# Mutating a minibinder against a Neorhizobium DUF982 protein

Target, a DUF982 domain-containing protein from a Neorhizobium species: MDNPKVATVKVRLPGEGAYRELTSIVDLADALMKEWPFEGSSPARYRARVKCLDAMNGLCGPEDARTAFIAACREAGIDFVSGWSVCLKRRSEF

Starting binder, 94 residues: SLADIDFGWLVNPDADVAVRPVYDEDKERFLLLVLHKGVLHIGVVTLIEDKERNTWEVTVEFLDGSNLDDPDVQRVMTAALQQLTDAIEDERNQ

Computed backbone of the complex, before any changes:
Amino acid sequence: MDNPKVATVKVRLPGEGAYRELTSIVDLADALMKEWPFEGSSPARYRARVKCLDAMNGLCGPEDARTAFIAACREAGIDFVSGWSVCLKRRSEF
Amino acid sequence: SLADIDFGWLVNPDADVAVRPVYDEDKERFLLLVLHKGVLHIGVVTLIEDKERNTWEVTVEFLDGSNLDDPDVQRVMTAALQQLTDAIEDERNQ
Repeated sequence: MDNPKVATVKVRLPGEGAYRELTSIVDLADALMKEWPFEGSSPARYRARVKCLDAMNGLCGPEDARTAFIAACREAGIDFVSGWSVCLKRRSEF
Repeated sequence: SLADIDFGWLVNPDADVAVRPVYDEDKERFLLLVLHKGVLHIGVVTLIEDKERNTWEVTVEFLDGSNLDDPDVQRVMTAALQQLTDAIEDERNQ
């Protein structure tokens, strides 16, 4: 099985004081299976787990799994950040 | 005011991308419109100014969960965001 990279998703799981950076399919899958704050079945969590397995097997792109993971976070009310960032120079010299 | 700034589209035809910042008056924030390969992506822009380091930290979170990790797309987005931060600084100096 492969562990493709994904664009970073930062999550703040219950009981943690800081955001954790998730940068690979295995990172997403571990959060969904080992660290998820709810024990019960949920449709978006299930779909995200399936998409992660599909991505590891080359059956879908890794960004499909990331999109499904974000949907699972929204369903569960988990704090997340999924932005692209860049550092720019200020022009003002005053 | 920031609402009076009219940004044009920045285009890279080779990457099939056009990028434009816009101001959302209702939520008092900037959005980044990215038309890429016929799909419109809308990103929410967060700006953090660091006057000591003479930089802006700019984050874009796309509402559809896209990461747009193509370097040619990212170059156009970076150029558009530089125009945005330059315009903000110009507005302050008037």

The target site includes a strand from W84 to K89, the following loop with R90, R91 and F94, an N-terminal stretch from D2 to T8, and helical residues P62, E63 and R66. All structures and outcomes here are computed, not measured. The starting binder, which is the first lead, has no reliably predicted position on the target.

## 1. D86→Y, E89→Y

This mutant is predicted to keep roughly the affinity of the current lead. Two acidic residues on the binder's helix become aromatic, but neither version docks convincingly, so there are no contacts to compare.

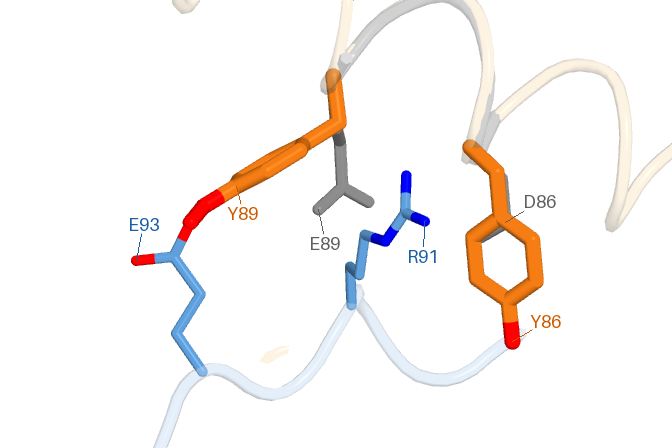
D86→Y and E89→Y with target R91 and E93, showing old side chains in gray, new ones in orange and target residues in blue. Here and below, any dashes link polar atoms that lie close in one sampled model; the text goes by what most predictions agree on, which may be fewer bonds.

## 2. N67→D, L81→Y

Basically, these mutations push predicted binding downward. The binder gains a negative charge in a loop and a larger, more polar side chain on its helix. Its placement stays uncertain, leaving the decline unexplained.

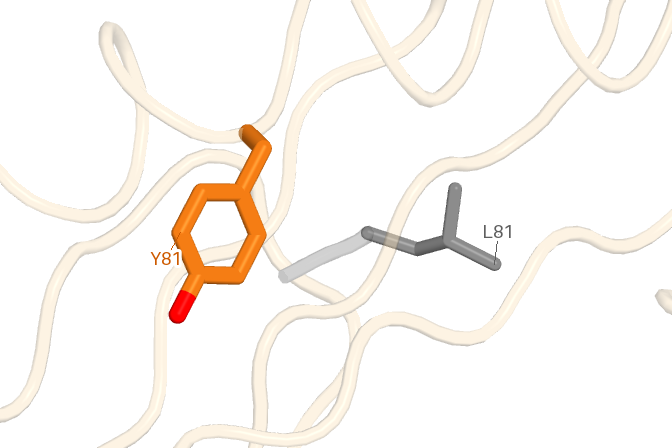
L81→Y, with no target residue close enough to draw.

## 3. Q74→L

After Q74→L, the binder is expected to show about the same affinity as the current lead. The new leucine on its helix rests against target W84, a reasonable partner for a nonpolar side chain. That brings no clear benefit, and Q74 stays.

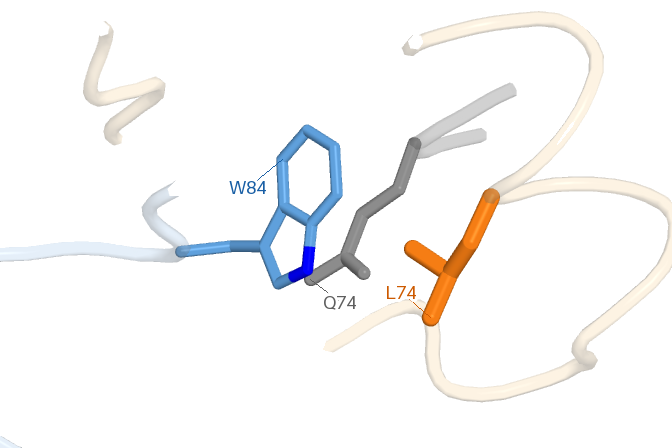
Q74→L with target W84.

## 4. V58→K, E89→W

The prediction for this pair is an affinity loss. A strand valine becomes a flexible, charged lysine, and a helix glutamate becomes a bulky tryptophan. Valine generally suits strands better than lysine does, but without a dependable pose the cause remains open.

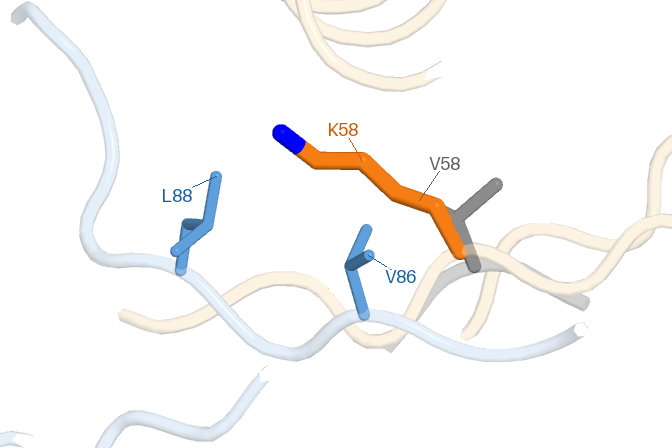
V58→K with target V86 and L88.

## 5. T55→W, V58→R, G65→Q

This mutant is predicted to lose affinity. It enlarges two strand residues and replaces a loop glycine, and still finds no settled position. Like the previous mutant, it puts a positive charge at binder position 58, though again alongside other mutations.

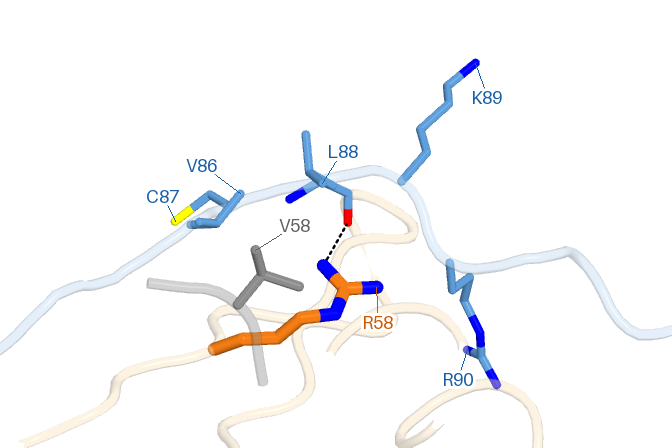
V58→R with target V86, C87, L88, K89 and R90.

## 6. D50→R, K51→A

Together, these mutations leave modelled binding about where it was. Binder R50, on a strand, and A51, in the following loop, only graze target R90. The starting sequence remains the current lead.

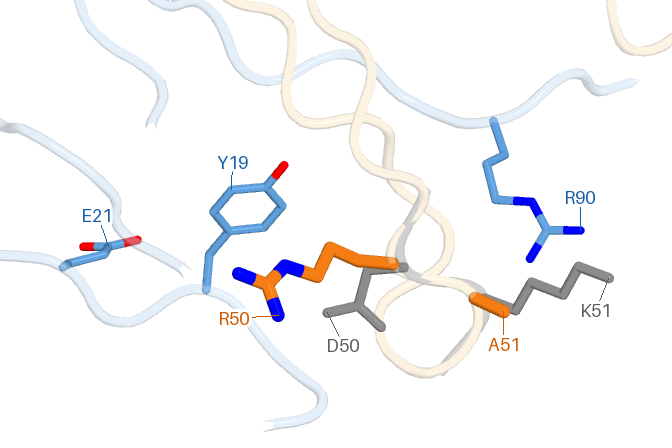
D50→R and K51→A with target Y19, E21 and R90.

## 7. L81→M, Q82→I

After these mutations, the binder's expected affinity is essentially unchanged. One helix position stays nonpolar and its neighbour becomes so, but no trustworthy interface emerges.

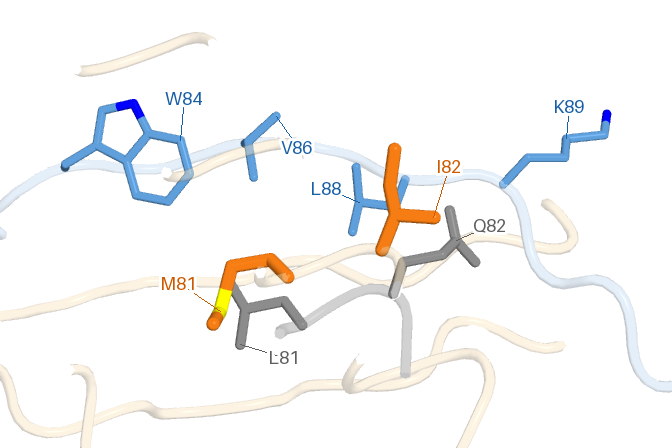
L81→M and Q82→I with target W84, V86, L88 and K89.

## 8. E49→T, E57→H, T85→V

This trio gives a predicted affinity gain and becomes the current lead. The binder now has a defined pose. Its strand residue H57 sits against target K5, V6, A7 and C87, while T49 meets target R90 and helix residue V85 meets target L88.

Histidine offers a flat ring to that largely nonpolar patch, and valine replaces threonine's hydroxyl with a methyl beside a leucine. Both plausibly help, but their contributions cannot be separated.

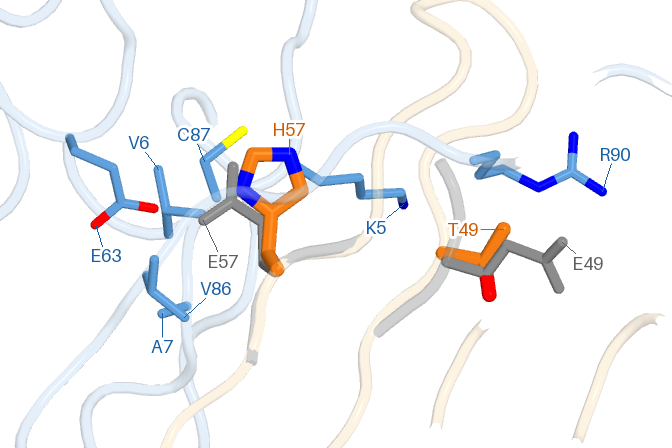
E57→H and E49→T with target K5, V6, A7, E63, V86, C87 and R90.

## 9. T55→D, T59→Y

This mutant is predicted to lose affinity, and its pose becomes unreliable. In the current lead, binder T55 lies against target C87, while T59 hydrogen-bonds to the backbone of target T8 and touches G83. A charge beside the cysteine or a large ring close to the target backbone could disrupt this strand's fit.

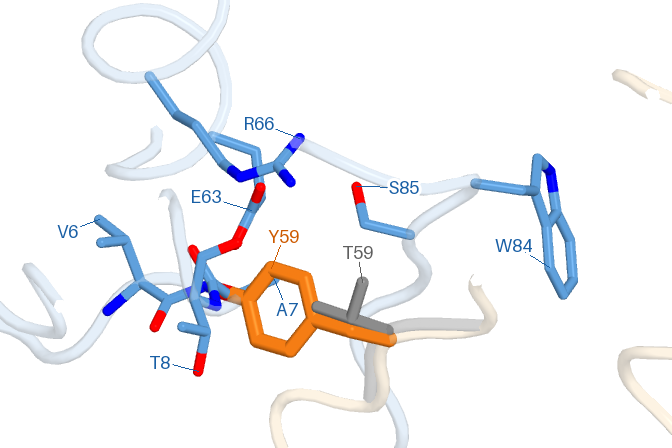
T59→Y, overlaid on the lead's pose, with target V6, A7, T8, E63, R66, W84 and S85.

## 10. I48→Q, V58→Y

These mutations push predicted binding sharply downward, and the binder no longer docks convincingly. Its I48 had nestled against target K5 and T23. Its V58 had contacted target L88 and formed a backbone hydrogen bond with V86, pairing the two proteins' strands.

Glutamine may weaken the nonpolar contact, and tyrosine may crowd the pairing. Either could account for the drop.

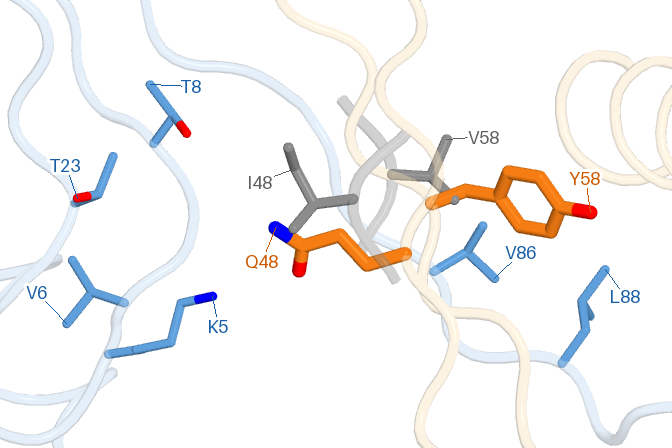
I48→Q and V58→Y with target K5, V6, T8, T23, V86 and L88.

## 11. K51→I

After K51→I, the binder is expected to show higher affinity, and this mutant becomes the current lead. The mutation is tested alone, so the gain belongs to it. Both side chains merely brush target R90 from the binder's loop, so the contacts explain little. Removing a positive charge near that arginine may contribute.

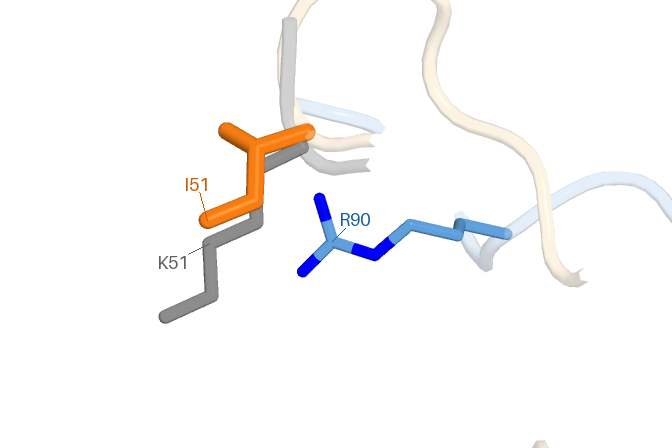
K51→I with target R90.

## 12. N54→M, Q74→E, D86→N

The predicted result is an affinity loss. On the binder's strand, M54 keeps the backbone pairing with target R90 and reaches along R91, S92 and E93, but gives up asparagine's additional hydrogen bond to R90. On the helix, E74 adds a hydrogen bond to target W84 and N86 adds one to R91.

Elsewhere, binder T49 trades packing on target R90 for a hydrogen bond, T59 gains contacts with target A7 and S85, and I48 leaves target K5 and T23. The lost interactions may outweigh the new ones, but no single cause stands out.

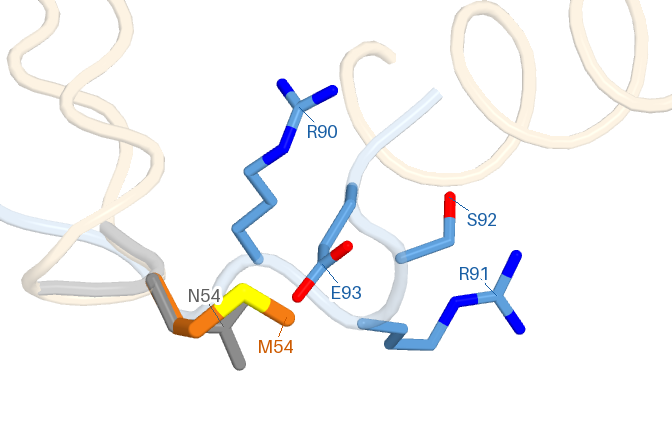
N54→M with target R90, R91, S92 and E93.

## 13. E52→P, T78→V

This mutant is predicted to match the current lead, more or less. Proline removes a loop charge near the like-charged target D2 and makes no lasting contact itself. On the helix, V78 settles against target W84, which threonine only skimmed. Both changes look chemically sensible, yet neither is carried forward.

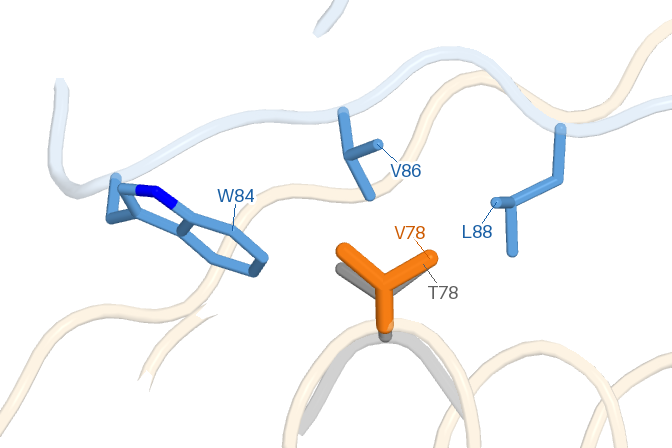
T78→V with target W84, V86 and L88.

## 14. H57→K, V85→W

Basically, this pair sends modelled binding steeply downward, with no credible pose left. Binder H57 had covered target K5, V6, A7 and C87, and V85 had fitted against target L88. Lysine lacks the compact ring and brings positive charge near K5, while tryptophan may be too large for the valine's space.

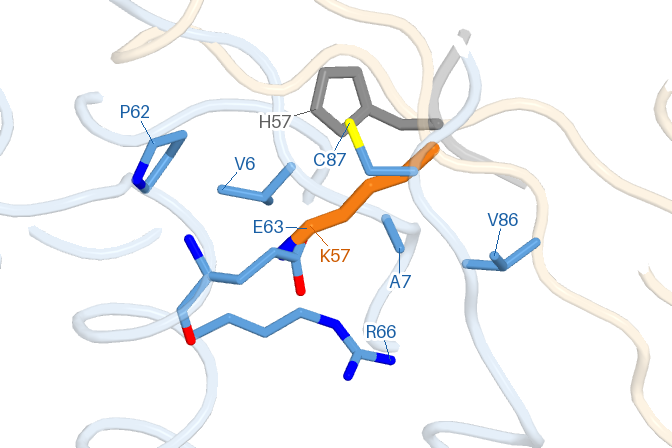
H57→K, overlaid on the lead's pose, with target V6, A7, P62, E63, R66, V86 and C87.

## 15. T49→E, R53→H

After these mutations, the binder shows a predicted gain, making this the current lead. The restored E49 keeps the contact with target R90 and adds a salt bridge, while binder E89 loses its own bridge to R90. Binder I51 now leans on that arginine too.

In the loop, H53 exchanges a salt bridge with target D2 for a hydrogen bond and stays against P4. The return to glutamate suggests that T49 was not essential to the earlier gain.

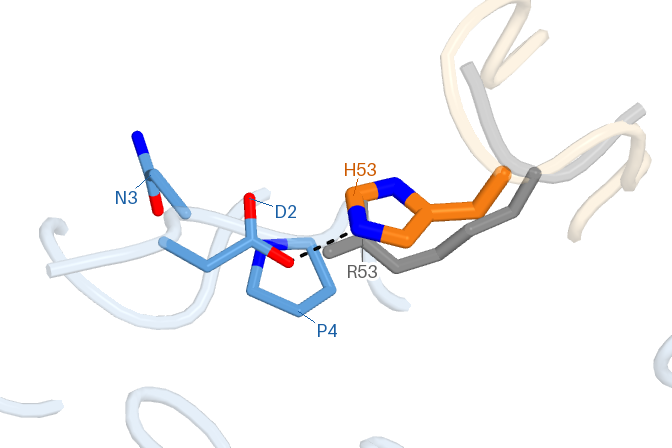
R53→H with target D2, N3 and P4.

## 16. T59→S, Q82→E

This pair yields a predicted affinity gain and takes over as the current lead. Strand residue S59 loses threonine's hydrogen bond to the target T8 backbone and its contact with G83, keeping only glancing contacts. Helix residue E82 gives up a hydrogen bond to the target K89 backbone and lies against L88.

Binder V58 loses its L88 contact, while H53 packs against target D2. These shifts do not readily explain the improvement.

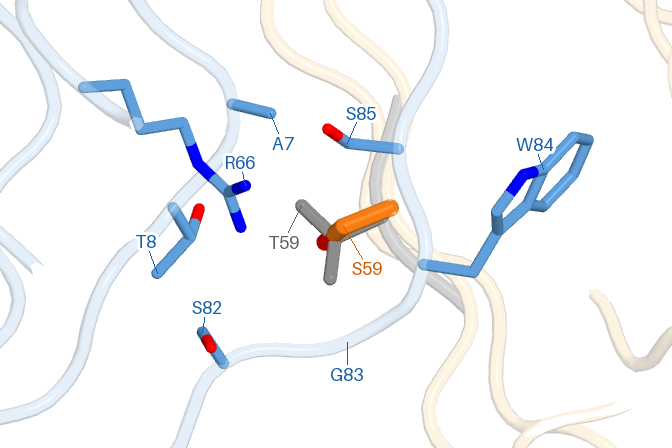
T59→S with target A7, T8, R66, S82, G83, W84 and S85.

## 17. I48→T, H53→N, T55→L

This mutant is predicted to lose much of its affinity, and its placement becomes uncertain. The mutations disturb binder I48 on target K5 and T23, H53 on D2 and P4, and T55 on C87. A polar replacement for I48 again accompanies a large drop, although the lost histidine ring or the bulkier L55 could also be responsible.

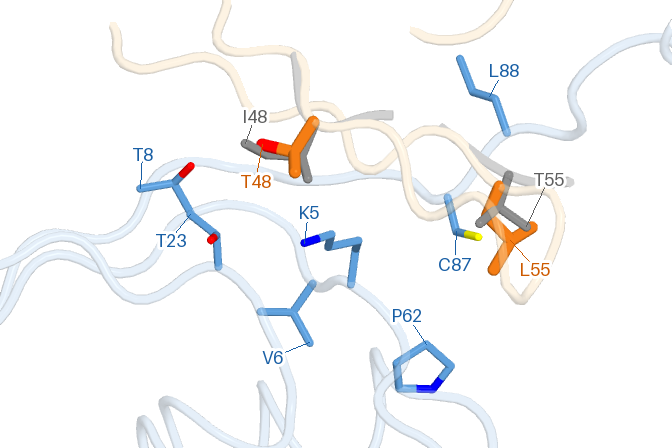
I48→T and T55→L, overlaid on the lead's pose, with target K5, V6, T8, T23, P62, C87 and L88.

## 18. D86→L, E89→D, D90→F

These mutations push predicted binding upward, giving a new current lead. All three acidic helix residues had formed salt bridges with target R91. Now L86, D89 and F90 gather around target F94, with D89 retaining contact with R91 and a hydrogen bond to its backbone.

Binder N54 loses some contact with target R90, and binder R92 is no longer close to that like charge. Covering F94 with nonpolar side chains plausibly repays the lost salt bridges.

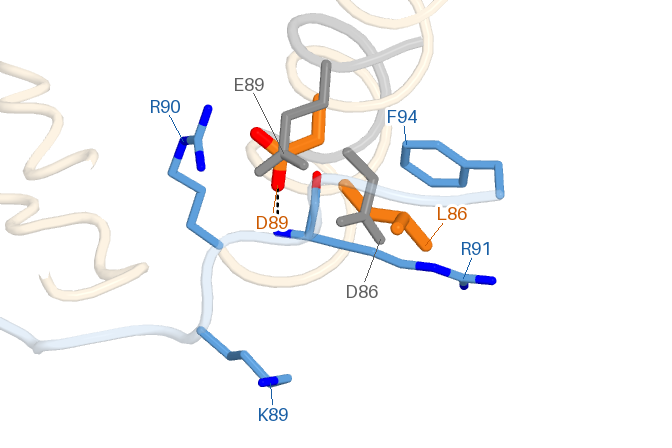
D86→L and E89→D with target K89, R90, R91 and F94.

## 19. I51→D, H57→F, L86→M

After these mutations, the binder is expected to show far lower affinity, and it has no dependable pose. Binder I51 had rested on target R90, and L86 on F94. Beyond its packing, H57 had hydrogen-bonded to target E63 and the K5 backbone. Phenylalanine keeps a ring but cannot make those bonds, a plausible cost that is not separable from the other mutations.

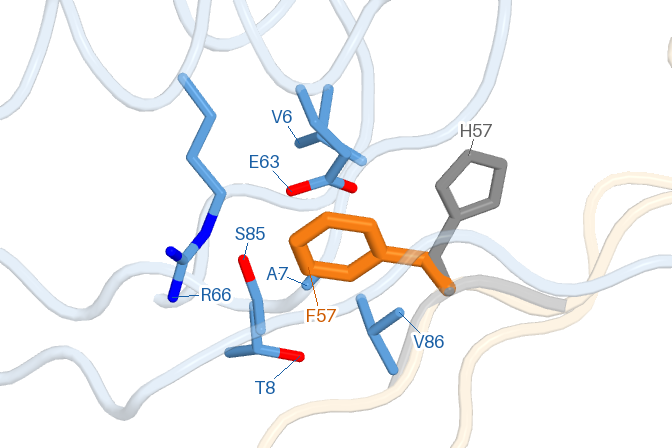
H57→F, overlaid on the lead's pose, with target V6, A7, T8, E63, R66, S85 and V86.

## The resulting design

Mutant 18 is the overall best, with a confidently modelled interface and far stronger predicted binding than the start. It carries K51→I, R53→H, E57→H, T59→S, Q82→E, T85→V, D86→L, E89→D and D90→F.

Final binder: SLADIDFGWLVNPDADVAVRPVYDEDKERFLLLVLHKGVLHIGVVTLIEDIEHNTWHVSVEFLDGSNLDDPDVQRVMTAALEQLVLAIDFERNQ

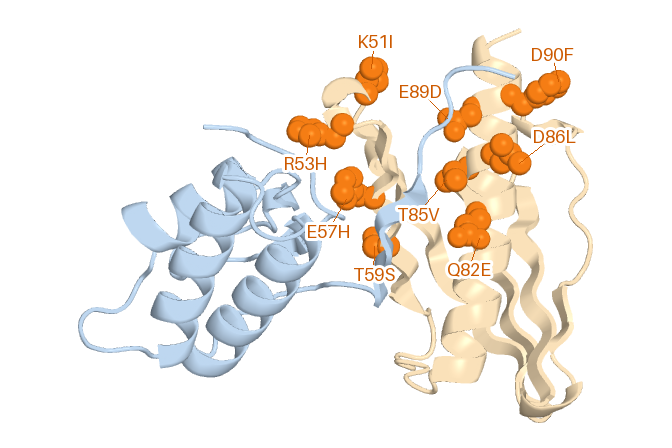
The final complex, with the target in pale blue, the binder in pale orange and side chains that differ from the start as orange spheres.

## What this target wants

The predictions favor a binder strand that pairs with the target's: binder N54, W56, V58 and V60 make backbone hydrogen bonds to target R90, L88, V86 and W84, respectively. Along this strand they favor small side chains at 55 and 59, valine at 58, and a histidine at 57 that both packs and hydrogen-bonds.

Nearby, the favored binder has nonpolar I48 against target K5 and T23, acidic E49 and uncharged I51 at R90, and H53 at D2 and P4. Its helix covers target W84 with Q74, M77 and L81, meets L88 with E82 and V85, and surrounds F94 with nonpolar L86 and F90, helped by D89 and N93.

The predictions argue against polar residues at binder position 48, replacing H57 with lysine or phenylalanine, charged or bulky residues at 55 and 58, and large rings at 59 or 85. These cautions all come from combined mutations, so each is tentative. Extra hydrogen bonds or salt bridges alone are a poor guide to predicted affinity here.